User: How can a binder cover a site that mixes greasy side chains, loop backbone and positive charges? The target is a co-chaperone DjlA N-terminal domain-containing protein.

Target: MFDKLRSLLSTDEAGQRATTPQTLQRALAFLLVETGYADGVFDADERARARSLLAGRFGLDDAVAEALIDEGVAMHQEAVDWYGSSRALKDGFDYDERIEVIEMLWEVAYVDGVLDHLEANLMRRVAGLLYVDDVDSGAARKRVLAKLGRE

Starting 94-residue minibinder: SEEERERRIQAEIREGIRAFYEFIEREIDEMAALLKAGTKASFQKVIDILRFLIEKAEKWAEIADKHGLYGHEGFLMRVASDQKELVAMVEALQ

Predicted complex (target, then binder):
Amino acid sequence: MFDKLRSLLSTDEAGQRATTPQTLQRALAFLLVETGYADGVFDADERARARSLLAGRFGLDDAVAEALIDEGVAMHQEAVDWYGSSRALKDGFDYDERIEVIEMLWEVAYVDGVLDHLEANLMRRVAGLLYVDDVDSGAARKRVLAKLGRE
Amino acid sequence: SEEERERRIQAEIREGIRAFYEFIEREIDEMAALLKAGTKASFQKVIDILRFLIEKAEKWAEIADKHGLYGHEGFLMRVASDQKELVAMVEALQ
Repeated sequence: MFDKLRSLLSTDEAGQRATTPQTLQRALAFLLVETGYADGVFDADERARARSLLAGRFGLDDAVAEALIDEGVAMHQEAVDWYGSSRALKDGFDYDERIEVIEMLWEVAYVDGVLDHLEANLMRRVAGLLYVDDVDSGAARKRVLAKLGRE
Repeated sequence: SEEERERRIQAEIREGIRAFYEFIEREIDEMAALLKAGTKASFQKVIDILRFLIEKAEKWAEIADKHGLYGHEGFLMRVASDQKELVAMVEALQ
């Protein structure tokens, strides 16, 4: 929405201000971890799923993905808010890539086959923070349910 | 029914939010011209416009939250946050 103004205000070239791959990896790891904590506990099944999604998205070794998840847990324990990480993903990913992020978050939310209303509301807010509209976020949820055999 | 009334209210809120986004787009064009003018007065006017838009975005987000439009709330809060960052950037030019 505000890219025109940001361009006029930039003292730096857009490429030099671009988000690094490590910044995106850390931001995605944090959102995956926070989604797992939405019901108060980040269990082993959610952790394993978050790690797998992160490794697959960025082509990471399992050890690297595990370290990123550990950083996300530390950020959760320090009560780091969502705005910085959601901002990094909004700036570093195009619209279709942000929809892929939303799908990953839904996959973590559904790992045990149960979704409570707090998790659903959180997911809708996160999609909005990523500038993904409700229709596309809802379609992403349905694709995840179909993928998990919950169609 | 109560559900039909609430859905109609939600549709009106969505339309108001859409109109607000169209208003922001027009204000972006004016703010861009003010930034290009490059005077202290023009920078202050951009800050004033942004602060007005921030207040309206937060008010629309509050309305969206009250009516269960949580995706719209999140989007509007991002709009507000992005504008707060722009205010800080323009203030640094003064």

Expert: It has to bury the nonpolar surface while leaving polar groups with partners or water. Binder helices 1 and 3 meet the target's hydrophobic N-terminal stretch, and helix 3 also reaches target Arg87, Arg125 and Tyr131. All structures and outcomes here are computed, and none is confirmed by measurement.

User: Does A37I damage binding?

Expert: It does; predicted binding suffers. Ala37, on binder helix 1, has no lasting target contact, and the isoleucine mutant cannot be placed reliably, so contacts don't explain the loss. The starting sequence remains the working design.

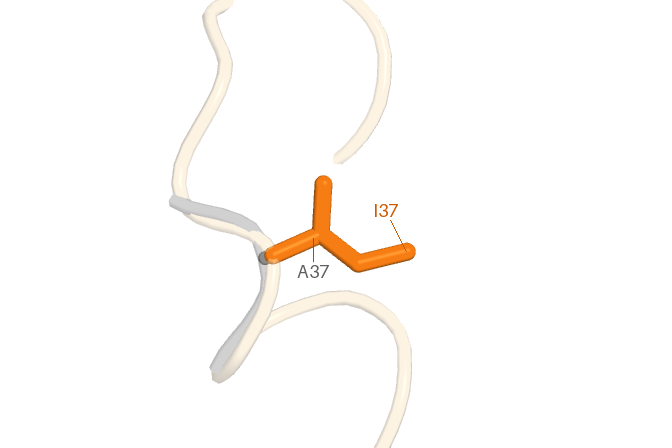
A37I, with no target residue near enough to draw; close-ups show old side chains in gray, new ones in orange and target residues in blue. The close-ups each come from a single predicted structure, whose polar contacts are dashed; the text goes by what most predictions agree on, which may be fewer bonds.

User: What's the likely effect of L35V, V79S and E85F?

Expert: Likely a loss in predicted binding, with no dependable pose. Binder Leu35 originally touches target Leu8 and Leu9, while on helix 3, Val79 meets target Met1, Phe2 and Tyr131, and Glu85 pairs with target Arg6 and Arg87. The replacements may sacrifice both hydrophobic cover and charge pairing.

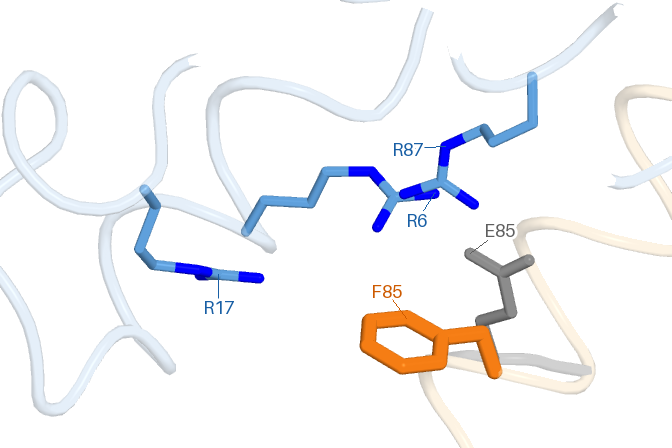
E85F beside target Arg6, Arg17 and Arg87.

User: Are K36R, Q83I and V90E together neutral for binding?

Expert: No, they're predicted to be detrimental, and the pose is uncertain. Binder Lys36, Gln83 and Val90 originally rest against target Leu8, Phe2 and Leu9, respectively. A carboxylate beside leucine could be costly, but no replacement is isolated.

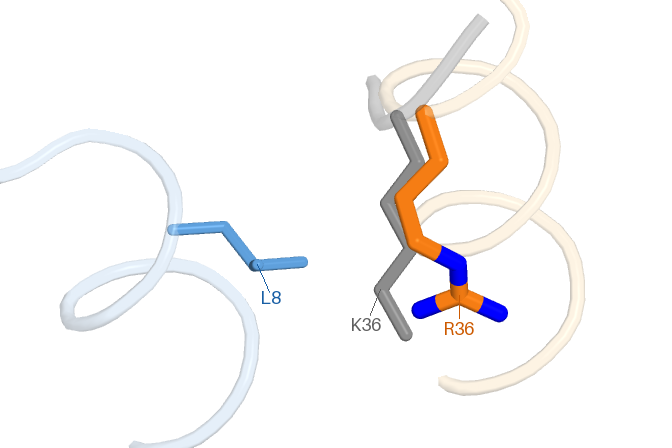
K36R beside target Leu8.

User: Is the D65E, R78H mutant the better binder?

Expert: No, it's predicted worse, with no clear placement. Asp65, on binder helix 2, starts in a salt bridge with target Arg125. Arg78, on helix 3, hydrogen-bonds to target Ser86 and the backbones of target Tyr83 and Leu129. Either replacement could disturb that polar geometry.

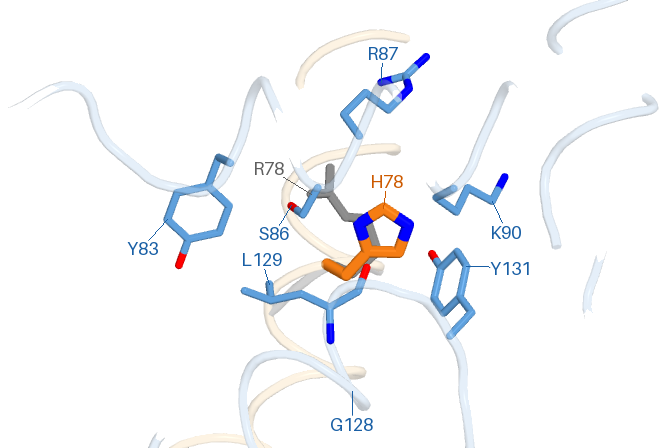
R78H among target Tyr83, Ser86, Arg87 and Leu129.

User: Assess whether Y70Q, F75W and R78K damage binding.

Expert: They do; modelled binding weakens, and the new contacts are unresolved. On binder helix 3, Tyr70 lies against target Asn121 and Arg125, and Phe75 against target Gly128 and Tyr131. Removing one ring, enlarging another or losing arginine's branched hydrogen-bonding group could each contribute.

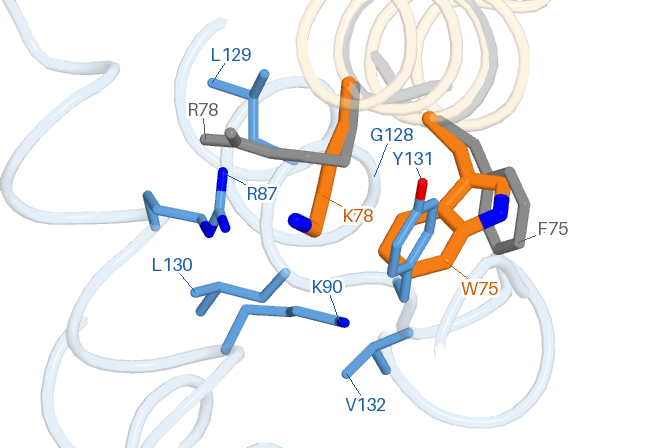
R78K and F75W near target Gly128, Leu129 and Tyr131.

User: What should I expect from L35E, E73D and R78T?

Expert: A predicted loss, without a trustworthy pose. L35E puts charge where the binder meets target leucines, E73D shortens the partner of target Arg125, and threonine lacks arginine's reach. Their effects can't be separated.

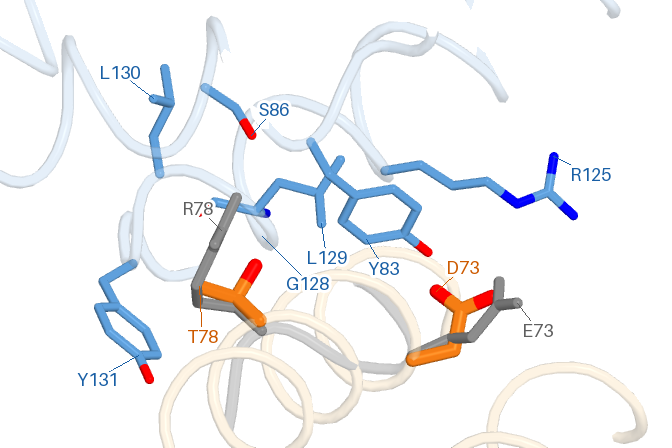
R78T and E73D near target Arg125, Leu129 and Tyr131.

User: Is the combination E15A, Y70W and G71Y neutral?

Expert: No, it's predicted to be beneficial and becomes the working design. Binder Gly71 only grazes the target, whereas Tyr71 covers target Ala127, Gly128 and Asp134 and hydrogen-bonds to the Val132 backbone. Filling that space plausibly helps, though the credit belongs to the set. Binder Trp70 keeps target Asn121 but loses Arg125, and position 15 on helix 1 makes no stable contact either way.

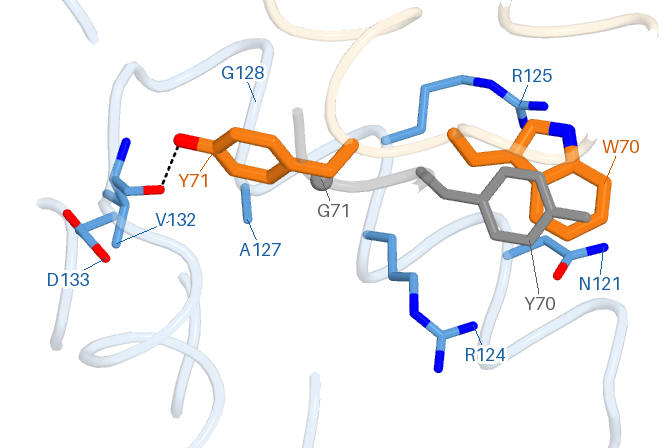
G71Y and Y70W near target Asn121, Ala127, Gly128 and Val132.

User: Does the W70H, F75Q, R78Q mutant bind better?

Expert: No, it's predicted far worse and has no reliable pose. It shrinks the ring facing target Asn121, makes the side chain against target Met1, Gly128 and Tyr131 polar, and removes binder Arg78. Several helix 3 contacts may weaken together.

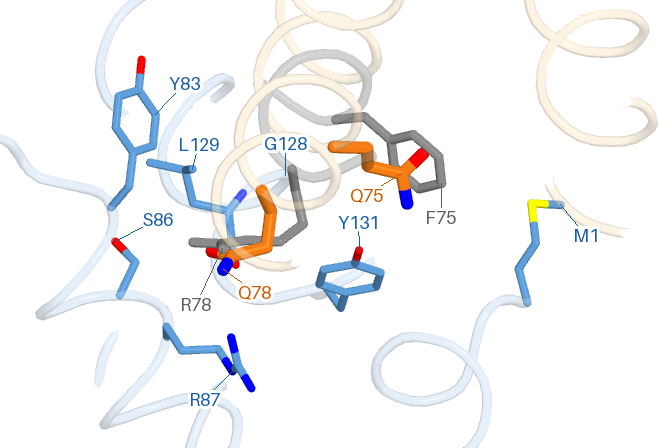
R78Q and F75Q near target Met1, Leu129 and Tyr131.

User: Does R78H alone damage binding?

Expert: It does; predicted binding suffers badly. The pose is unresolved, but histidine probably cannot span target Tyr83, Ser86 and Leu129 as arginine does, and its rigid ring may fit poorly.

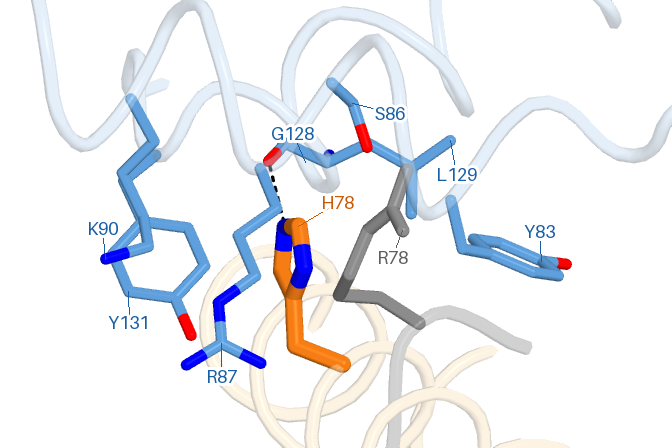
R78H beside target Tyr83, Ser86 and Leu129.

User: What's the likely effect of Y71R?

Expert: A large predicted loss, with no convincing placement. Flexible, charged arginine may be unable to reproduce tyrosine's flat fit over target Ala127 and Gly128 or its bond to the Val132 backbone, even with acidic target Asp134 nearby.

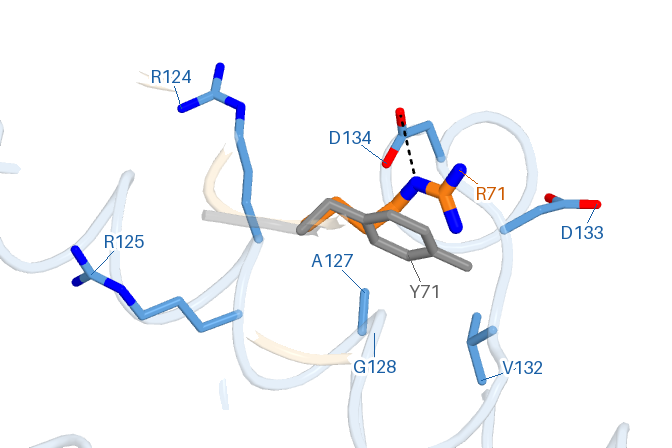
Y71R near target Ala127, Gly128, Val132 and Asp134.

User: Is D65E alone a neutral change?

Expert: No, it's computed to be beneficial and joins the working design. Binder Asp65 pairs with target Arg125, while Glu65 has no persistent target contact, so the contacts don't explain the gain. Its earlier pairing with R78H may have hidden a benefit.

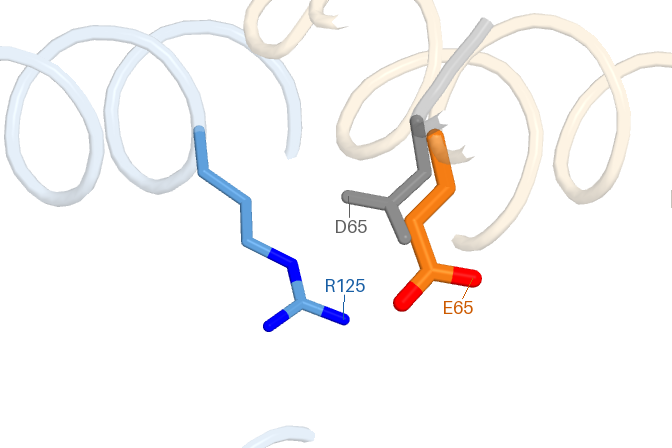
D65E beside target Arg125.

User: With binder Glu65 in place, is the R78H mutant better?

Expert: No, it's again predicted far worse, with an uncertain pose. Binder Arg78 makes the same hydrogen bonds in this working design, and Glu65 apparently cannot make up for the swap to histidine.

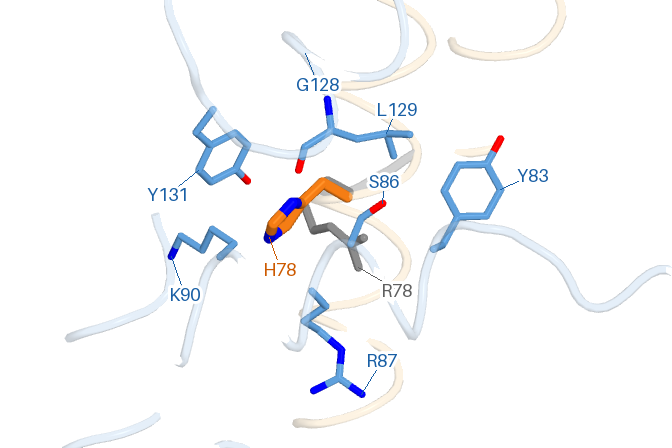
R78H near target Ser86, Leu129 and Tyr131.

User: Assess whether R78S and Q83Y damage binding.

Expert: They don't; predicted binding improves greatly, and both enter the working design. Binder Ser78 gives up bonds to target Tyr83 and Ser86, keeps the Leu129 backbone bond and gains one to Lys90. It also removes a positive charge beside target Arg87, which now pairs with binder Asp82. Binder Tyr83 meets target Phe2 as glutamine did, but with an aromatic face. Reduced repulsion and better packing are both plausible, and neither is isolated. Elsewhere, binder Ser81 reaches target Tyr83, binder Glu25 replaces Tyr21 and Ile24 against target Met1, and binder Ala32 leaves target Lys4.

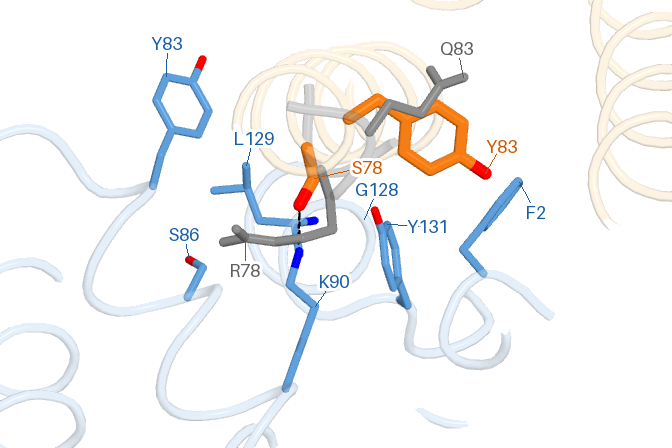
R78S and Q83Y near target Phe2, Lys90, Leu129 and Tyr131.

User: What is W70A likely to do?

Expert: It's expected to weaken binding. Binder Trp70 now leans on target Asn121 and Arg125, which alanine merely brushes, and binder Glu73 also stops packing against Arg125. The ring probably supplies surface that a methyl group cannot.

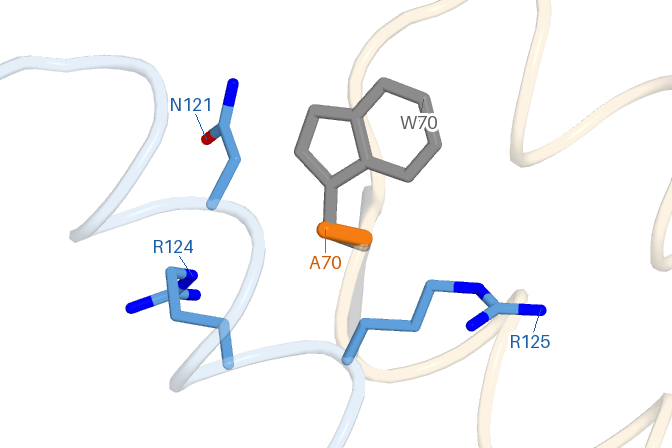
W70A beside target Asn121, Arg124 and Arg125.

User: Are W70Y, F75E and S78H neutral together?

Expert: No, they're predicted to be highly detrimental. Binder Tyr70 shifts to target Arg124, Arg125 and Gly128. Binder Glu75 keeps target Tyr131 but loses Phe2 and Gly128, while binder His78 bonds to target Arg87 and Tyr131 instead of Lys90 and Leu129. Binder Tyr71 also slips off target Ala127 and Gly128. Charge in a nonpolar patch and a ring at 78 are both suspects.

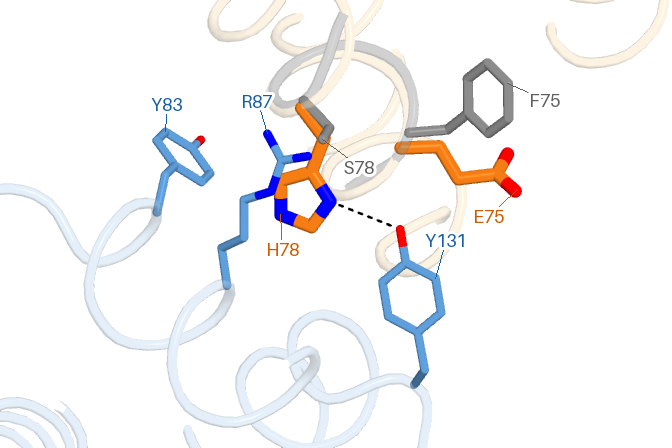
S78H and F75E near target Tyr83, Arg87 and Tyr131, with the old binder overlaid on the new pose.

User: Is the I24L mutant the better binder?

Expert: No, it's predicted comparable, so the working design keeps Ile24. This helix 1 side chain trades target Phe2 for Met1, while binder Leu86 picks up Phe2. Similar hydrophobic residues seem to redistribute the packing without improving it.

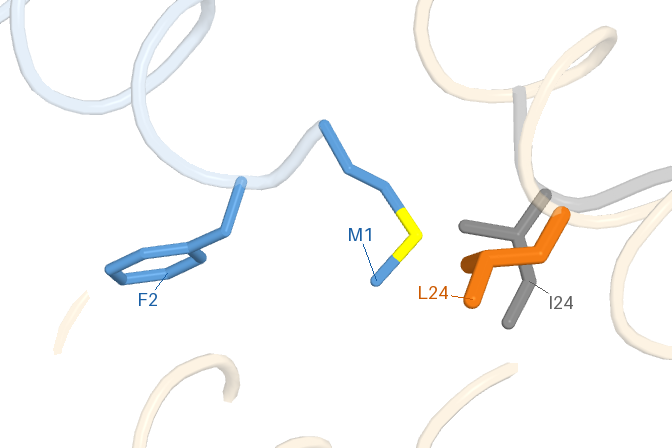
I24L beside target Met1 and Phe2.

User: Does S81G damage binding?

Expert: It does; computed binding suffers. Ser81, on binder helix 3, touches target Tyr83 and hydrogen-bonds to Arg87, which glycine hardly reaches. Binder Glu85 gains a salt bridge to that arginine, apparently too little to compensate. Glycine may also loosen the helix.

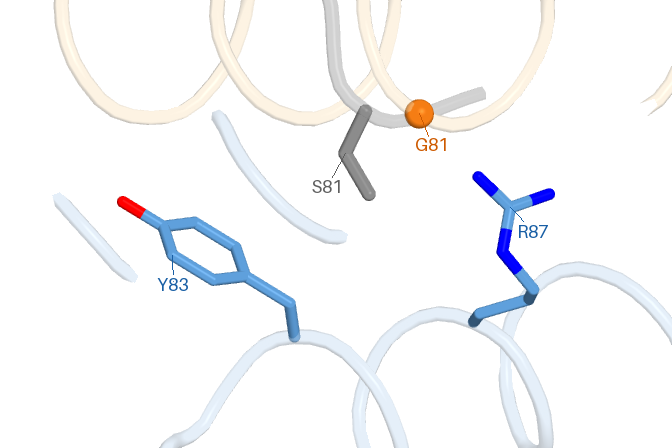
S81G beside target Tyr83 and Arg87.

User: Which design comes out best overall?

Expert: The one carrying E15A, D65E, Y70W, G71Y, R78S and Q83Y. It is predicted to bind far better than the start, with a confidently modelled interface.

Final design: SEEERERRIQAEIRAGIRAFYEFIEREIDEMAALLKAGTKASFQKVIDILRFLIEKAEKWAEIAEKHGLWYHEGFLMSVASDYKELVAMVEALQ

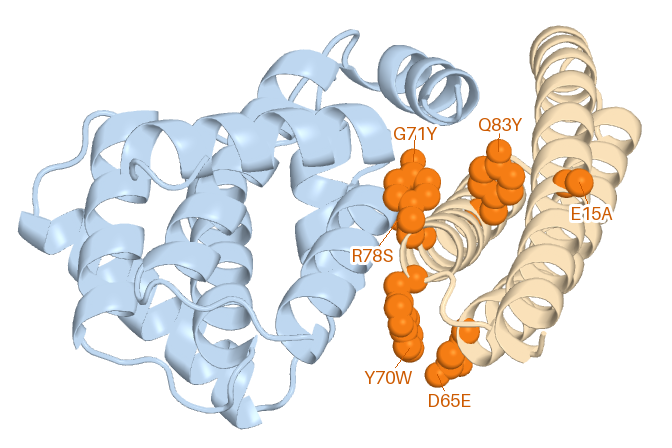
The final complex, with the target pale blue, the binder pale orange and the replaced side chains as orange spheres.

User: What does this target want from a binder?

Expert: The predictions favor aromatic residues early in binder helix 3: a large ring at 70 against target Asn121 and Arg125, tyrosine at 71 reaching the target's Val132 backbone, and probably phenylalanine at 75. Binder Ile24, Ile28, Met31, Leu35, Val79, Tyr83, Leu86 and Val90 cover the target's hydrophobic Phe2, Leu5 and Leu9.

Around target Arg87 and Lys90, they favor small hydrogen-bonding or acidic side chains: binder Ser78 (seen only alongside Q83Y), Ser81 and Asp82. Binder Asp29 and Glu73 pair with target Lys4 and Arg125.

They most clearly disfavor histidine at binder position 78 and arginine at 71, followed by alanine at 70, glycine at 81 and isoleucine at 37. Glutamate at 35, 75 or 90 also looks unfavorable, though that evidence comes only from combined replacements.